A binder for this terminase from Bacteroidota faces a problem of mixed chemistry: a helical surface where greasy side chains lie among charged and polar ones. The starting design is a 64-residue minibinder that lays two helices against it. All structures and binding effects here are inferred by computation, not observed.

Target: MKKEEKEKKIKTEFNKLKKLFKELDKDNDKDKIELANRLIRQVSFMEITLLDLQERINKEGSVDLFEQGSQKMIREHPAVKSYNSMIKNYNATIKQLNDLLPKNEAKVKVDDGFNDFVNNRHD

Starting binder: SDRKKMYDIIKDLIGRVDDVKGEIRELKAASAGDKEEVADNKSDLKTLDEMEDSLDELAEKYKN

A model of the two together, with the target as the first chain:
């Protein structure tokens, strides 16, 4: 994904999540909103980066033939490791964003397919 | 207090930004020979550095 396209997608996602958070949180607490915007910026960055990693894995496969000298071995594609690590940080950040909402209200839900991708990909 | 709760969330987020930077650095190292991908990863690291600076400033607001 090119840099300019990525920046546009991040901004689009940021605005979408910001609107959703505002609809779920009616307190209009300036300090909470300021922190929420930082969390949303990180979620948006990670979401688009995860999409880019997913596309790369789909094109190149989740397994890489690694050759060093005369040795050949099968290894996990580097993007798979990064994807698995970043999805944990992404989910933790979404949880933290939801923790800013009142306890008994609806939560931000992101149905993005990343967990399905991890569970259904071929190695 | 609410301020301490906010501060703790910000510090946690800074830690996650650092983790994401680590993953981008590994992707950059793995993309040796693809100059466009290396440049894209470098741009991502710059963006994450700016986000971290913004979070450091926000953390100072709630430190006390």
């Amino acid at each position: 994904m090119k840099k300019e396209e990525k920046e546009k997608k991040i901004k689009t996602e940021f605005n979408k999540l910001k609107k959703l958070f505002k609809e779920l949180d009616k307190d209009n607490d300036k300090d909470k909103i300021e922190l929420a915007n930082r969390l949303i910026r990180q979620v948006s960055f990670m979401e688009i980066t995860l999409l880019d990693l997913q596309e790369r894995i789909n094109k190149e496969g989740s397994v890489d033939l690694f050759e060093q000298g005369s040795q050949k071995m099968i290894r996990e594609h580097p993007a798979v490791k990064s994807y698995n690590s970043m999805i944990k940080n992404y989910n933790a950040t979404i949880k933290q964003l939801n923790d800013l909402l009142p306890k008994n209200e609806a939560k931000v839900k992101v149905d993005d397919g990343f967990n399905d991708f991890v569970n259904n990909r071929h190695d | 207090s609410d301020r301490k709760k906010m501060y703790d969330i910000i510090k946690d987020l800074i830690g996650r930004v650092d983790d994401v930077k680590g993953e981008i650095r590994e992707l950059k190292a793995a993309s040796a020979g693809d100059k466009e991908e290396v440049a894209d990863n470098k741009s991502d690291l710059k963006t994450l550095d700016e986000m971290e600076d913004s979070l450091d400033e926000l953390a100072e607001k709630y430190k006390n």

Substitutions are always in the binder. Each mutant is compared with the template, the best design so far, and its substitutions are kept only if it replaces that template.

Q: Does changing lysine 5 to phenylalanine and leucine 55 to asparagine gain or lose affinity?

A: It gains predicted affinity and becomes the template. Lys5 has no steady partner, whereas Phe5 rests against target Asp99, perhaps adding buried surface. Asn55 gives up most of leucine's packing on target Arg38.

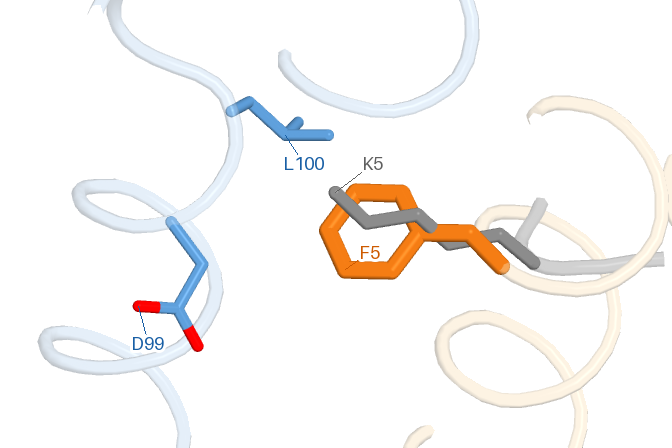
Lysine 5 to phenylalanine near Asp99 and Leu100, with the old side chain gray, the new orange and target residues blue. In every panel, a dashed line is a polar contact in that particular model; some don't hold up in repeat predictions, and the text doesn't count them.

Q: How do isoleucine 24 to leucine, aspartate 40 to glutamate and leucine 58 to phenylalanine change affinity?

A: Predicted affinity stays about level, so the template stands. Phe58 keeps leucine's target partners, Glu34, Leu35 and Arg38. Leu24 gains packing on target Phe45, possibly offset by Glu40 approaching the like-charged target Asp52.

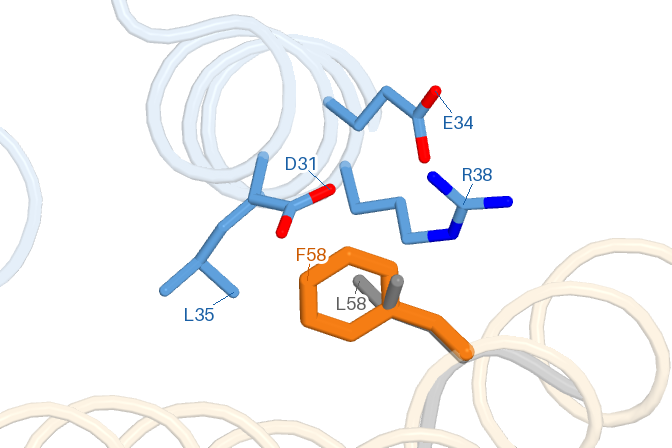
Leucine 58 to phenylalanine beside target Glu34, Leu35 and Arg38.

Q: What do glutamate 23 to serine and glutamate 36 to leucine do to the complex's strength?

A: They are predicted to weaken it. Glu23 hydrogen-bonds to target Ser82 and Ser85, which serine seems too short to reach properly. Position 36 is marginal to the interface either way.

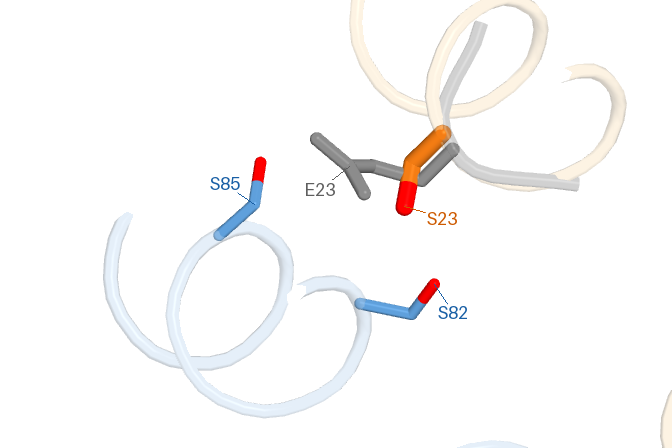
Glutamate 23 to serine beside target Ser82 and Ser85.

Q: Would alanine 30 to histidine and lysine 61 to tyrosine help or hurt the interaction?

A: Hurt badly, by prediction. His30 still touches target Pro78. Tyr61 hydrogen-bonds to target Asp31 but, being neutral, forfeits lysine's salt bridges to Asp31 and Glu34, the likelier cost.

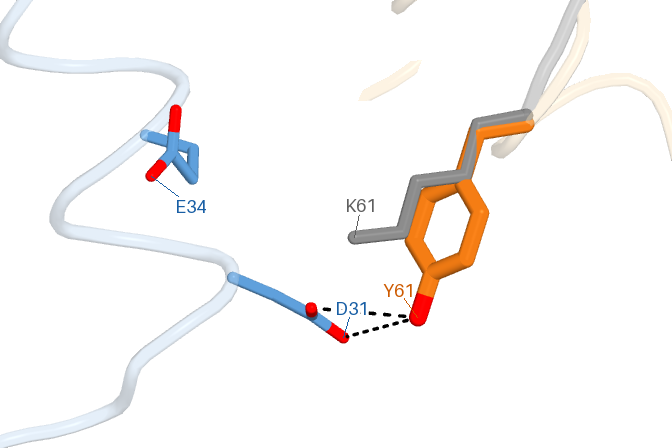
Lysine 61 to tyrosine beside target Asp31 and Glu34.

Q: Is affinity gained or lost with aspartate 12 to threonine, valine 20 to phenylalanine and asparagine 55 to aspartate?

A: Much is lost in the prediction, and the mutant cannot be placed reliably, so its contacts are unknown. In the template, Asp12 hydrogen-bonds to target Gln96, and Val20 nestles against target Phe45 and Met46, where a ring might not fit.

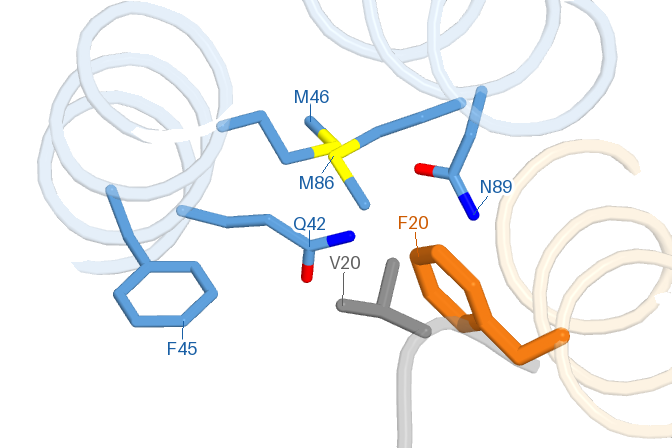
Valine 20 to phenylalanine, overlaid on the template's pose, near target Phe45 and Met46.

Q: How does affinity respond to arginine 16 to alanine, glutamate 23 to alanine and leucine 27 to valine?

A: Predicted affinity falls steeply. Ala16 loses arginine's hydrogen bonds to target Thr93 and Gln96, Ala23 no longer reaches target Ser85, and Val27 withdraws from target Leu53 and Ala79. Each shortening may contribute.

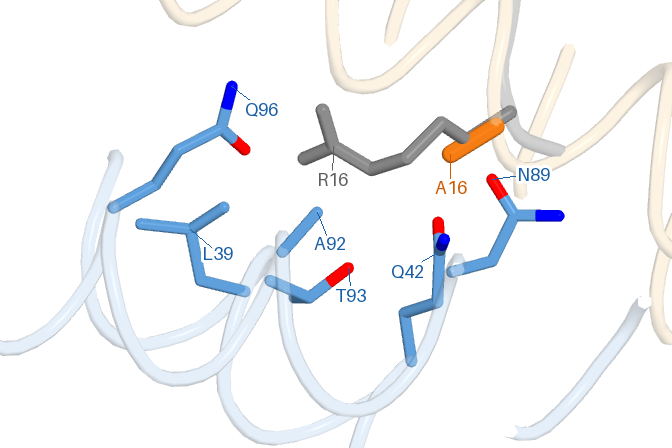
Arginine 16 to alanine near target Asn89, Thr93 and Gln96.

Q: What do aspartate 19 to glutamate, valine 20 to isoleucine and lysine 61 to phenylalanine do to the complex?

A: They weaken it greatly in the model. Glu19 gains a hydrogen bond to target Asn89, and Ile20 trades target Phe45 for Asn89. Phe61 cannot form lysine's salt bridges, again suggesting that this charge matters.

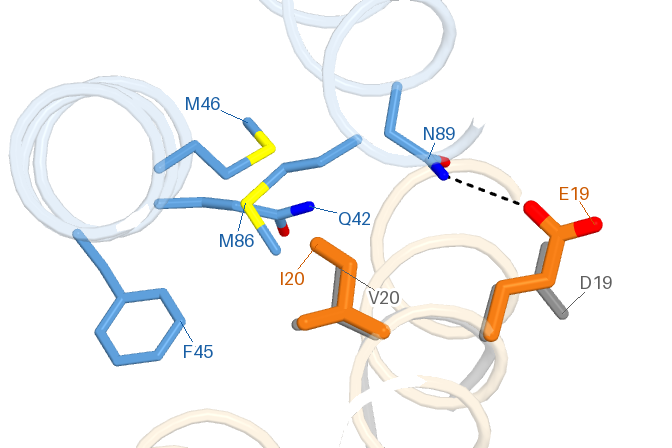
Valine 20 to isoleucine and aspartate 19 to glutamate near target Met46 and Asn89.

Q: Would glutamate 26 to arginine and leucine 48 to asparagine help or hurt?

A: They are predicted to hurt considerably. Arg26 turns a salt bridge with target Lys81 into a meeting of positive charges. Asn48 still touches target Phe45, but an amide probably suits that ring less than leucine does.

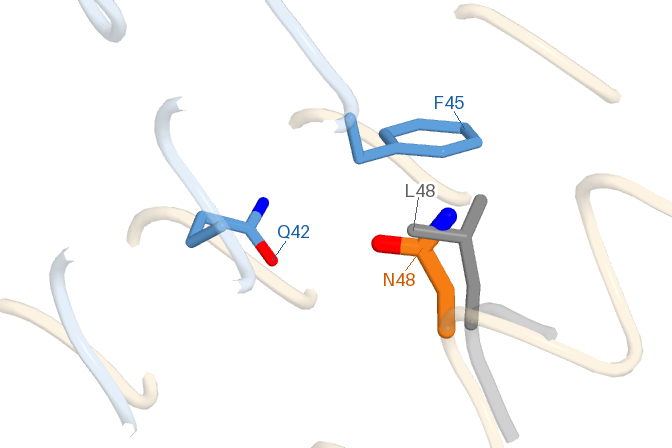
Leucine 48 to asparagine beside target Gln42 and Phe45.

Q: Does the mutant with glutamate 37 to arginine and aspartate 44 to asparagine gain or lose affinity?

A: It loses a great deal of predicted affinity. Position 37 switches its salt bridge from target Arg56 to Glu60, Asn44 reduces a salt bridge with target Lys6 to a hydrogen bond, and the binder shifts. The original acids may hold it in register.

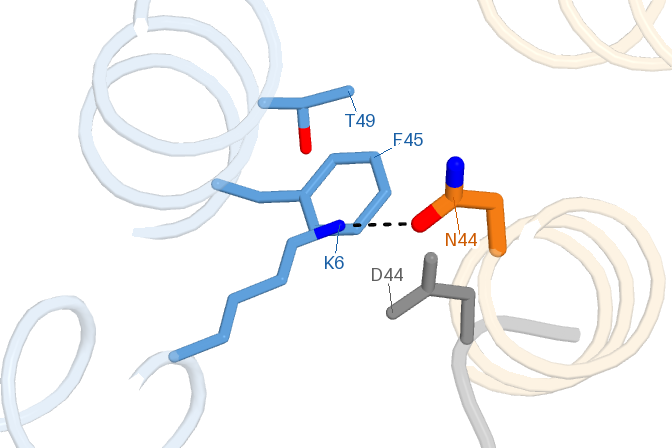
Aspartate 44 to asparagine near target Lys6 and Phe45.

Q: How do aspartate 40 to tryptophan and leucine 58 to glutamate change affinity?

A: They lower it sharply, by computation. Trp40 gains packing on the target's first residues. Glu58 pairs with target Arg38 but leaves Leu35 and sits near negative Glu34, which loses its bridge to binder Lys61. Those costs plausibly dominate.

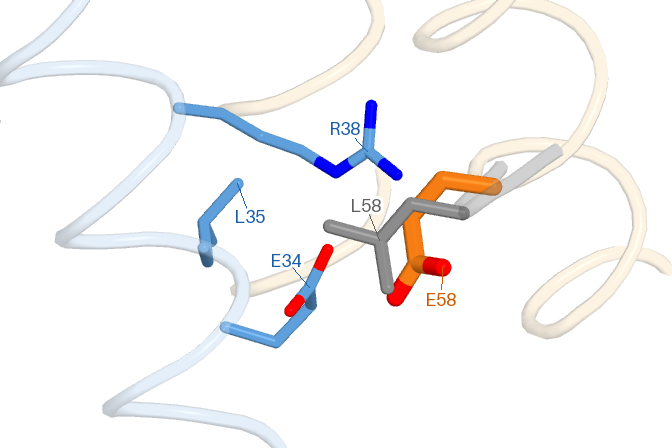
Leucine 58 to glutamate among target Glu34, Leu35 and Arg38.

Q: What do aspartate 19 to proline and glutamate 37 to valine do to the complex's strength?

A: The modelled complex is far weaker. Val37 cannot keep the salt bridge to target Arg56. Asp19 has little contact to lose, but proline may distort the binder's first helix.

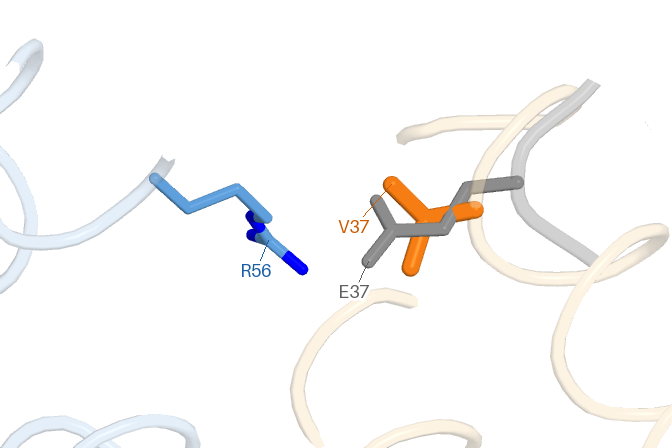
Glutamate 37 to valine beside target Arg56.

Q: Would isoleucine 9 to leucine, leucine 58 to isoleucine and tyrosine 62 to leucine help or hurt?

A: The prediction says they hurt severely. Leu9 keeps its partners and adds target Leu100. However, Ile58 loses target Leu35, and Leu62 lacks tyrosine's hydrogen bond to the backbone of target Asp31, perhaps loosening this end.

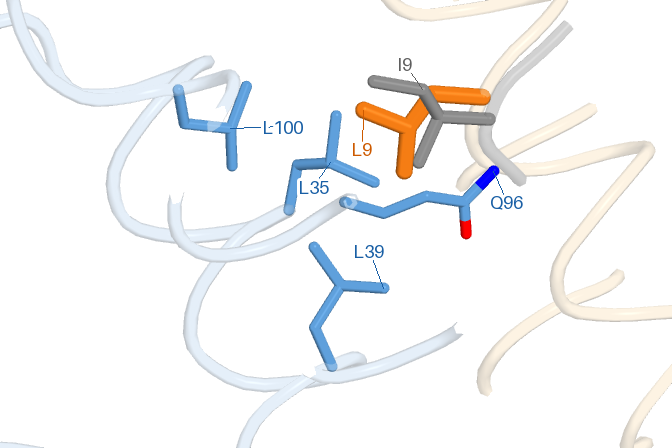
Isoleucine 9 to leucine among target Leu35, Leu39, Gln96 and Leu100.

Q: Is affinity gained or lost with arginine 16 to glycine, leucine 48 to valine and serine 54 to alanine?

A: The computed loss is large. Val48 and Ala54 stay against target Phe45 and Arg38, respectively. Gly16 abandons arginine's network with target Asn89, Thr93 and Gln96 and favors helices poorly, making it the main suspect.

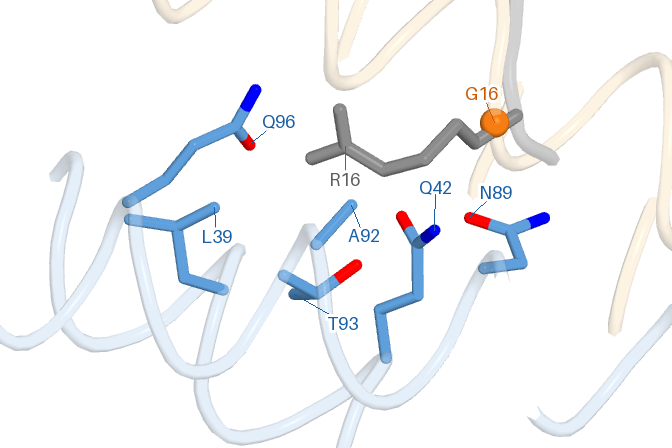
Arginine 16 to glycine near target Asn89, Thr93 and Gln96.

Q: How do glutamate 37 to tyrosine and asparagine 55 to lysine change affinity?

A: Predicted affinity drops heavily. Tyr37 lies against target Arg56, but packing apparently cannot replace the salt bridge. Lys55 finds no stable partner, where asparagine brushes target Arg38.

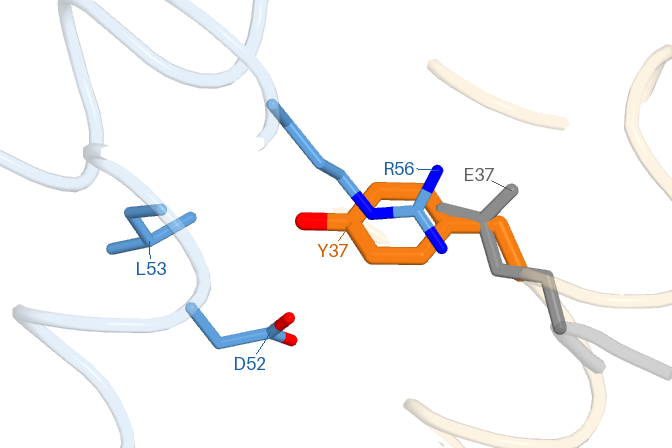
Glutamate 37 to tyrosine near target Leu53 and Arg56.

Q: What do leucine 13 to isoleucine, glutamate 37 to asparagine and methionine 51 to leucine do to the complex?

A: They are expected to weaken it greatly. Ile13 keeps target Leu39 but loses Arg38 and Gln42, perhaps because it branches nearer the backbone. Leu51 also loses target Gln42, and Asn37 drops the bridge to target Arg56.

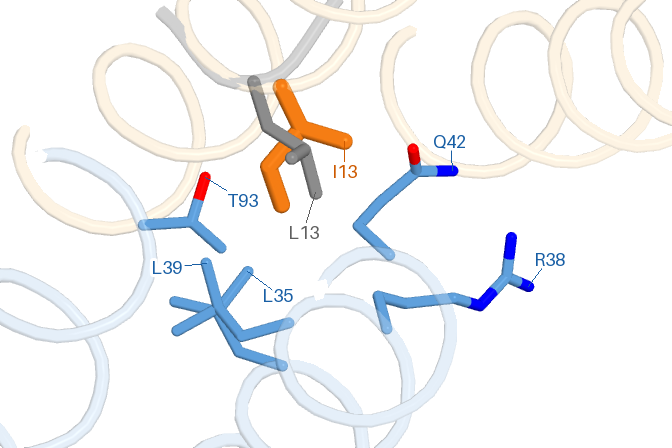
Leucine 13 to isoleucine near target Arg38, Leu39 and Gln42.

Q: Would leucine 13 to methionine, valine 20 to asparagine and methionine 51 to isoleucine help or hurt?

A: Help, by prediction, and this mutant becomes the template. Met13 retains target Arg38, Leu39 and Gln42, while Ile51 retains Arg41 and Gln42. Asn20 leaves target Phe45 and Met46 to touch Met86 and hydrogen-bond with Asn89, and binder Asn55 now bonds to target Gln42. These polar pairings may explain the gain.

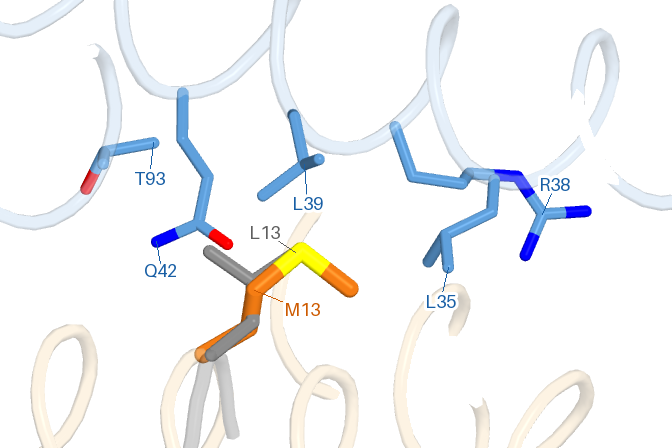
Leucine 13 to methionine near target Arg38, Leu39 and Gln42.

Q: Does changing glutamate 23 to glutamine, serine 43 to alanine and leucine 58 to phenylalanine gain or lose affinity?

A: Neither, in the model, so the template stays. Gln23 loses this template's salt bridge to target Lys81 but still reaches Ser85, hinting that length matters more than charge here. Ala43 and Phe58 keep their predecessors' partners.

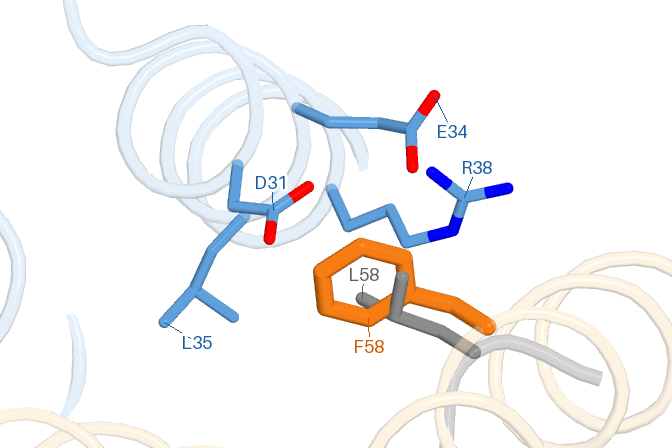
Leucine 58 to phenylalanine beside target Asp31, Glu34, Leu35 and Arg38.

Q: How do aspartate 44 to isoleucine and serine 54 to glutamine change affinity?

A: They cut predicted affinity drastically. Ile44 loses the bridge to target Lys6, and Gln54 merely touches target Arg38, where serine forms a hydrogen bond. The binder shifts again, suggesting that Asp44 anchors it.

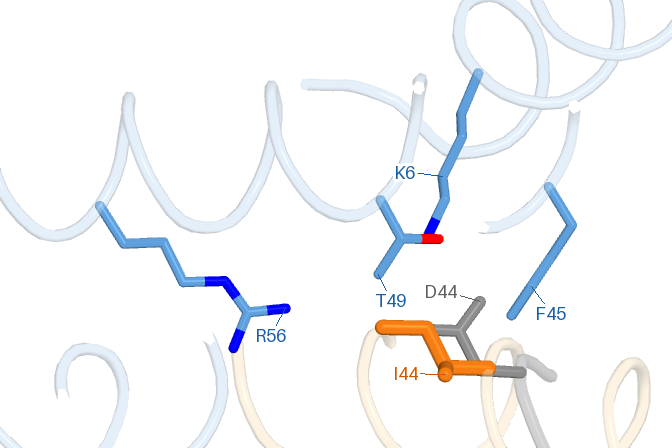
Aspartate 44 to isoleucine near target Lys6 and Phe45.

Q: What do isoleucine 51 to leucine and tyrosine 62 to arginine do to the complex's strength?

A: The computed complex is much weaker. Leu51 keeps target Arg41 and Gln42. Arg62, replacing a loosely engaged tyrosine, pairs with target Asp31, while binder Lys61 loses that partner. The contacts do not explain so large a drop.

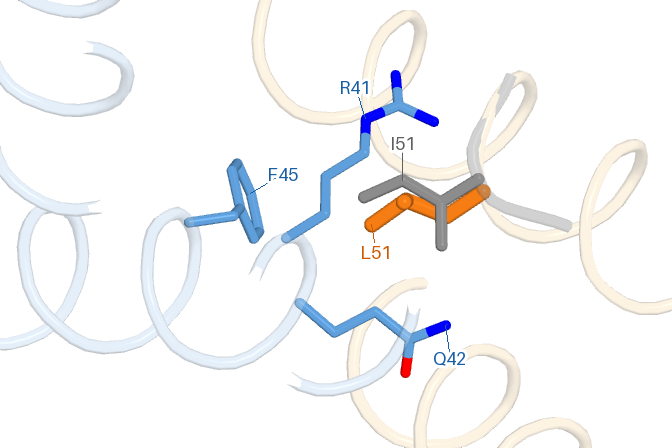
Isoleucine 51 to leucine near target Arg41 and Gln42.

The best design overall carries Phe5, Met13, Asn20, Ile51 and Asn55 and is predicted to bind better than the start: SDRKFMYDIIKDMIGRVDDNKGEIRELKAASAGDKEEVADNKSDLKTLDEIEDSNDELAEKYKN

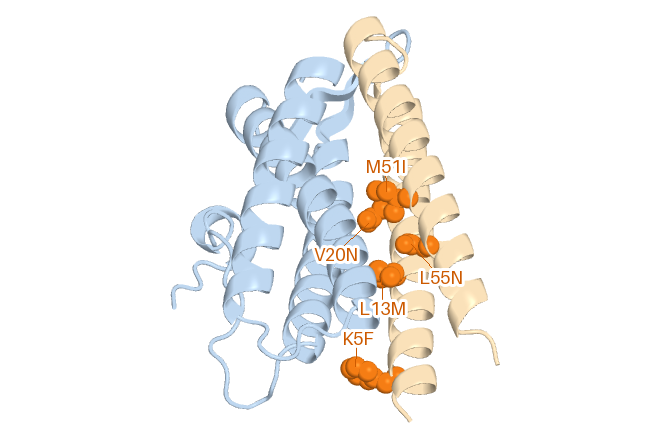
The final complex, with target pale blue, binder pale orange and side chains changed from the start as orange spheres.

Since no substitution is tested alone, preferences at each position are inferences. The predictions favor a hydrophobic core: binder Ile9 and leucine or methionine at 13 around target Leu39, Leu48 on target Phe45, and leucine or phenylalanine at 58 on target Leu35. They favor hydrogen bonds from binder Arg16 to target Thr93 and Gln96 and from binder Asn20 to target Asn89, with a long polar side chain at 23.

Around this core, they favor complementary charges: binder Glu26, Glu37 and Asp44 facing target Lys81, Arg56 and Lys6, and binder Lys61 facing target Asp31 and Glu34. They disfavor neutralizing or reversing those charges, shortening Arg16, placing isoleucine at 13 or 58, and putting proline or glycine within the first helix.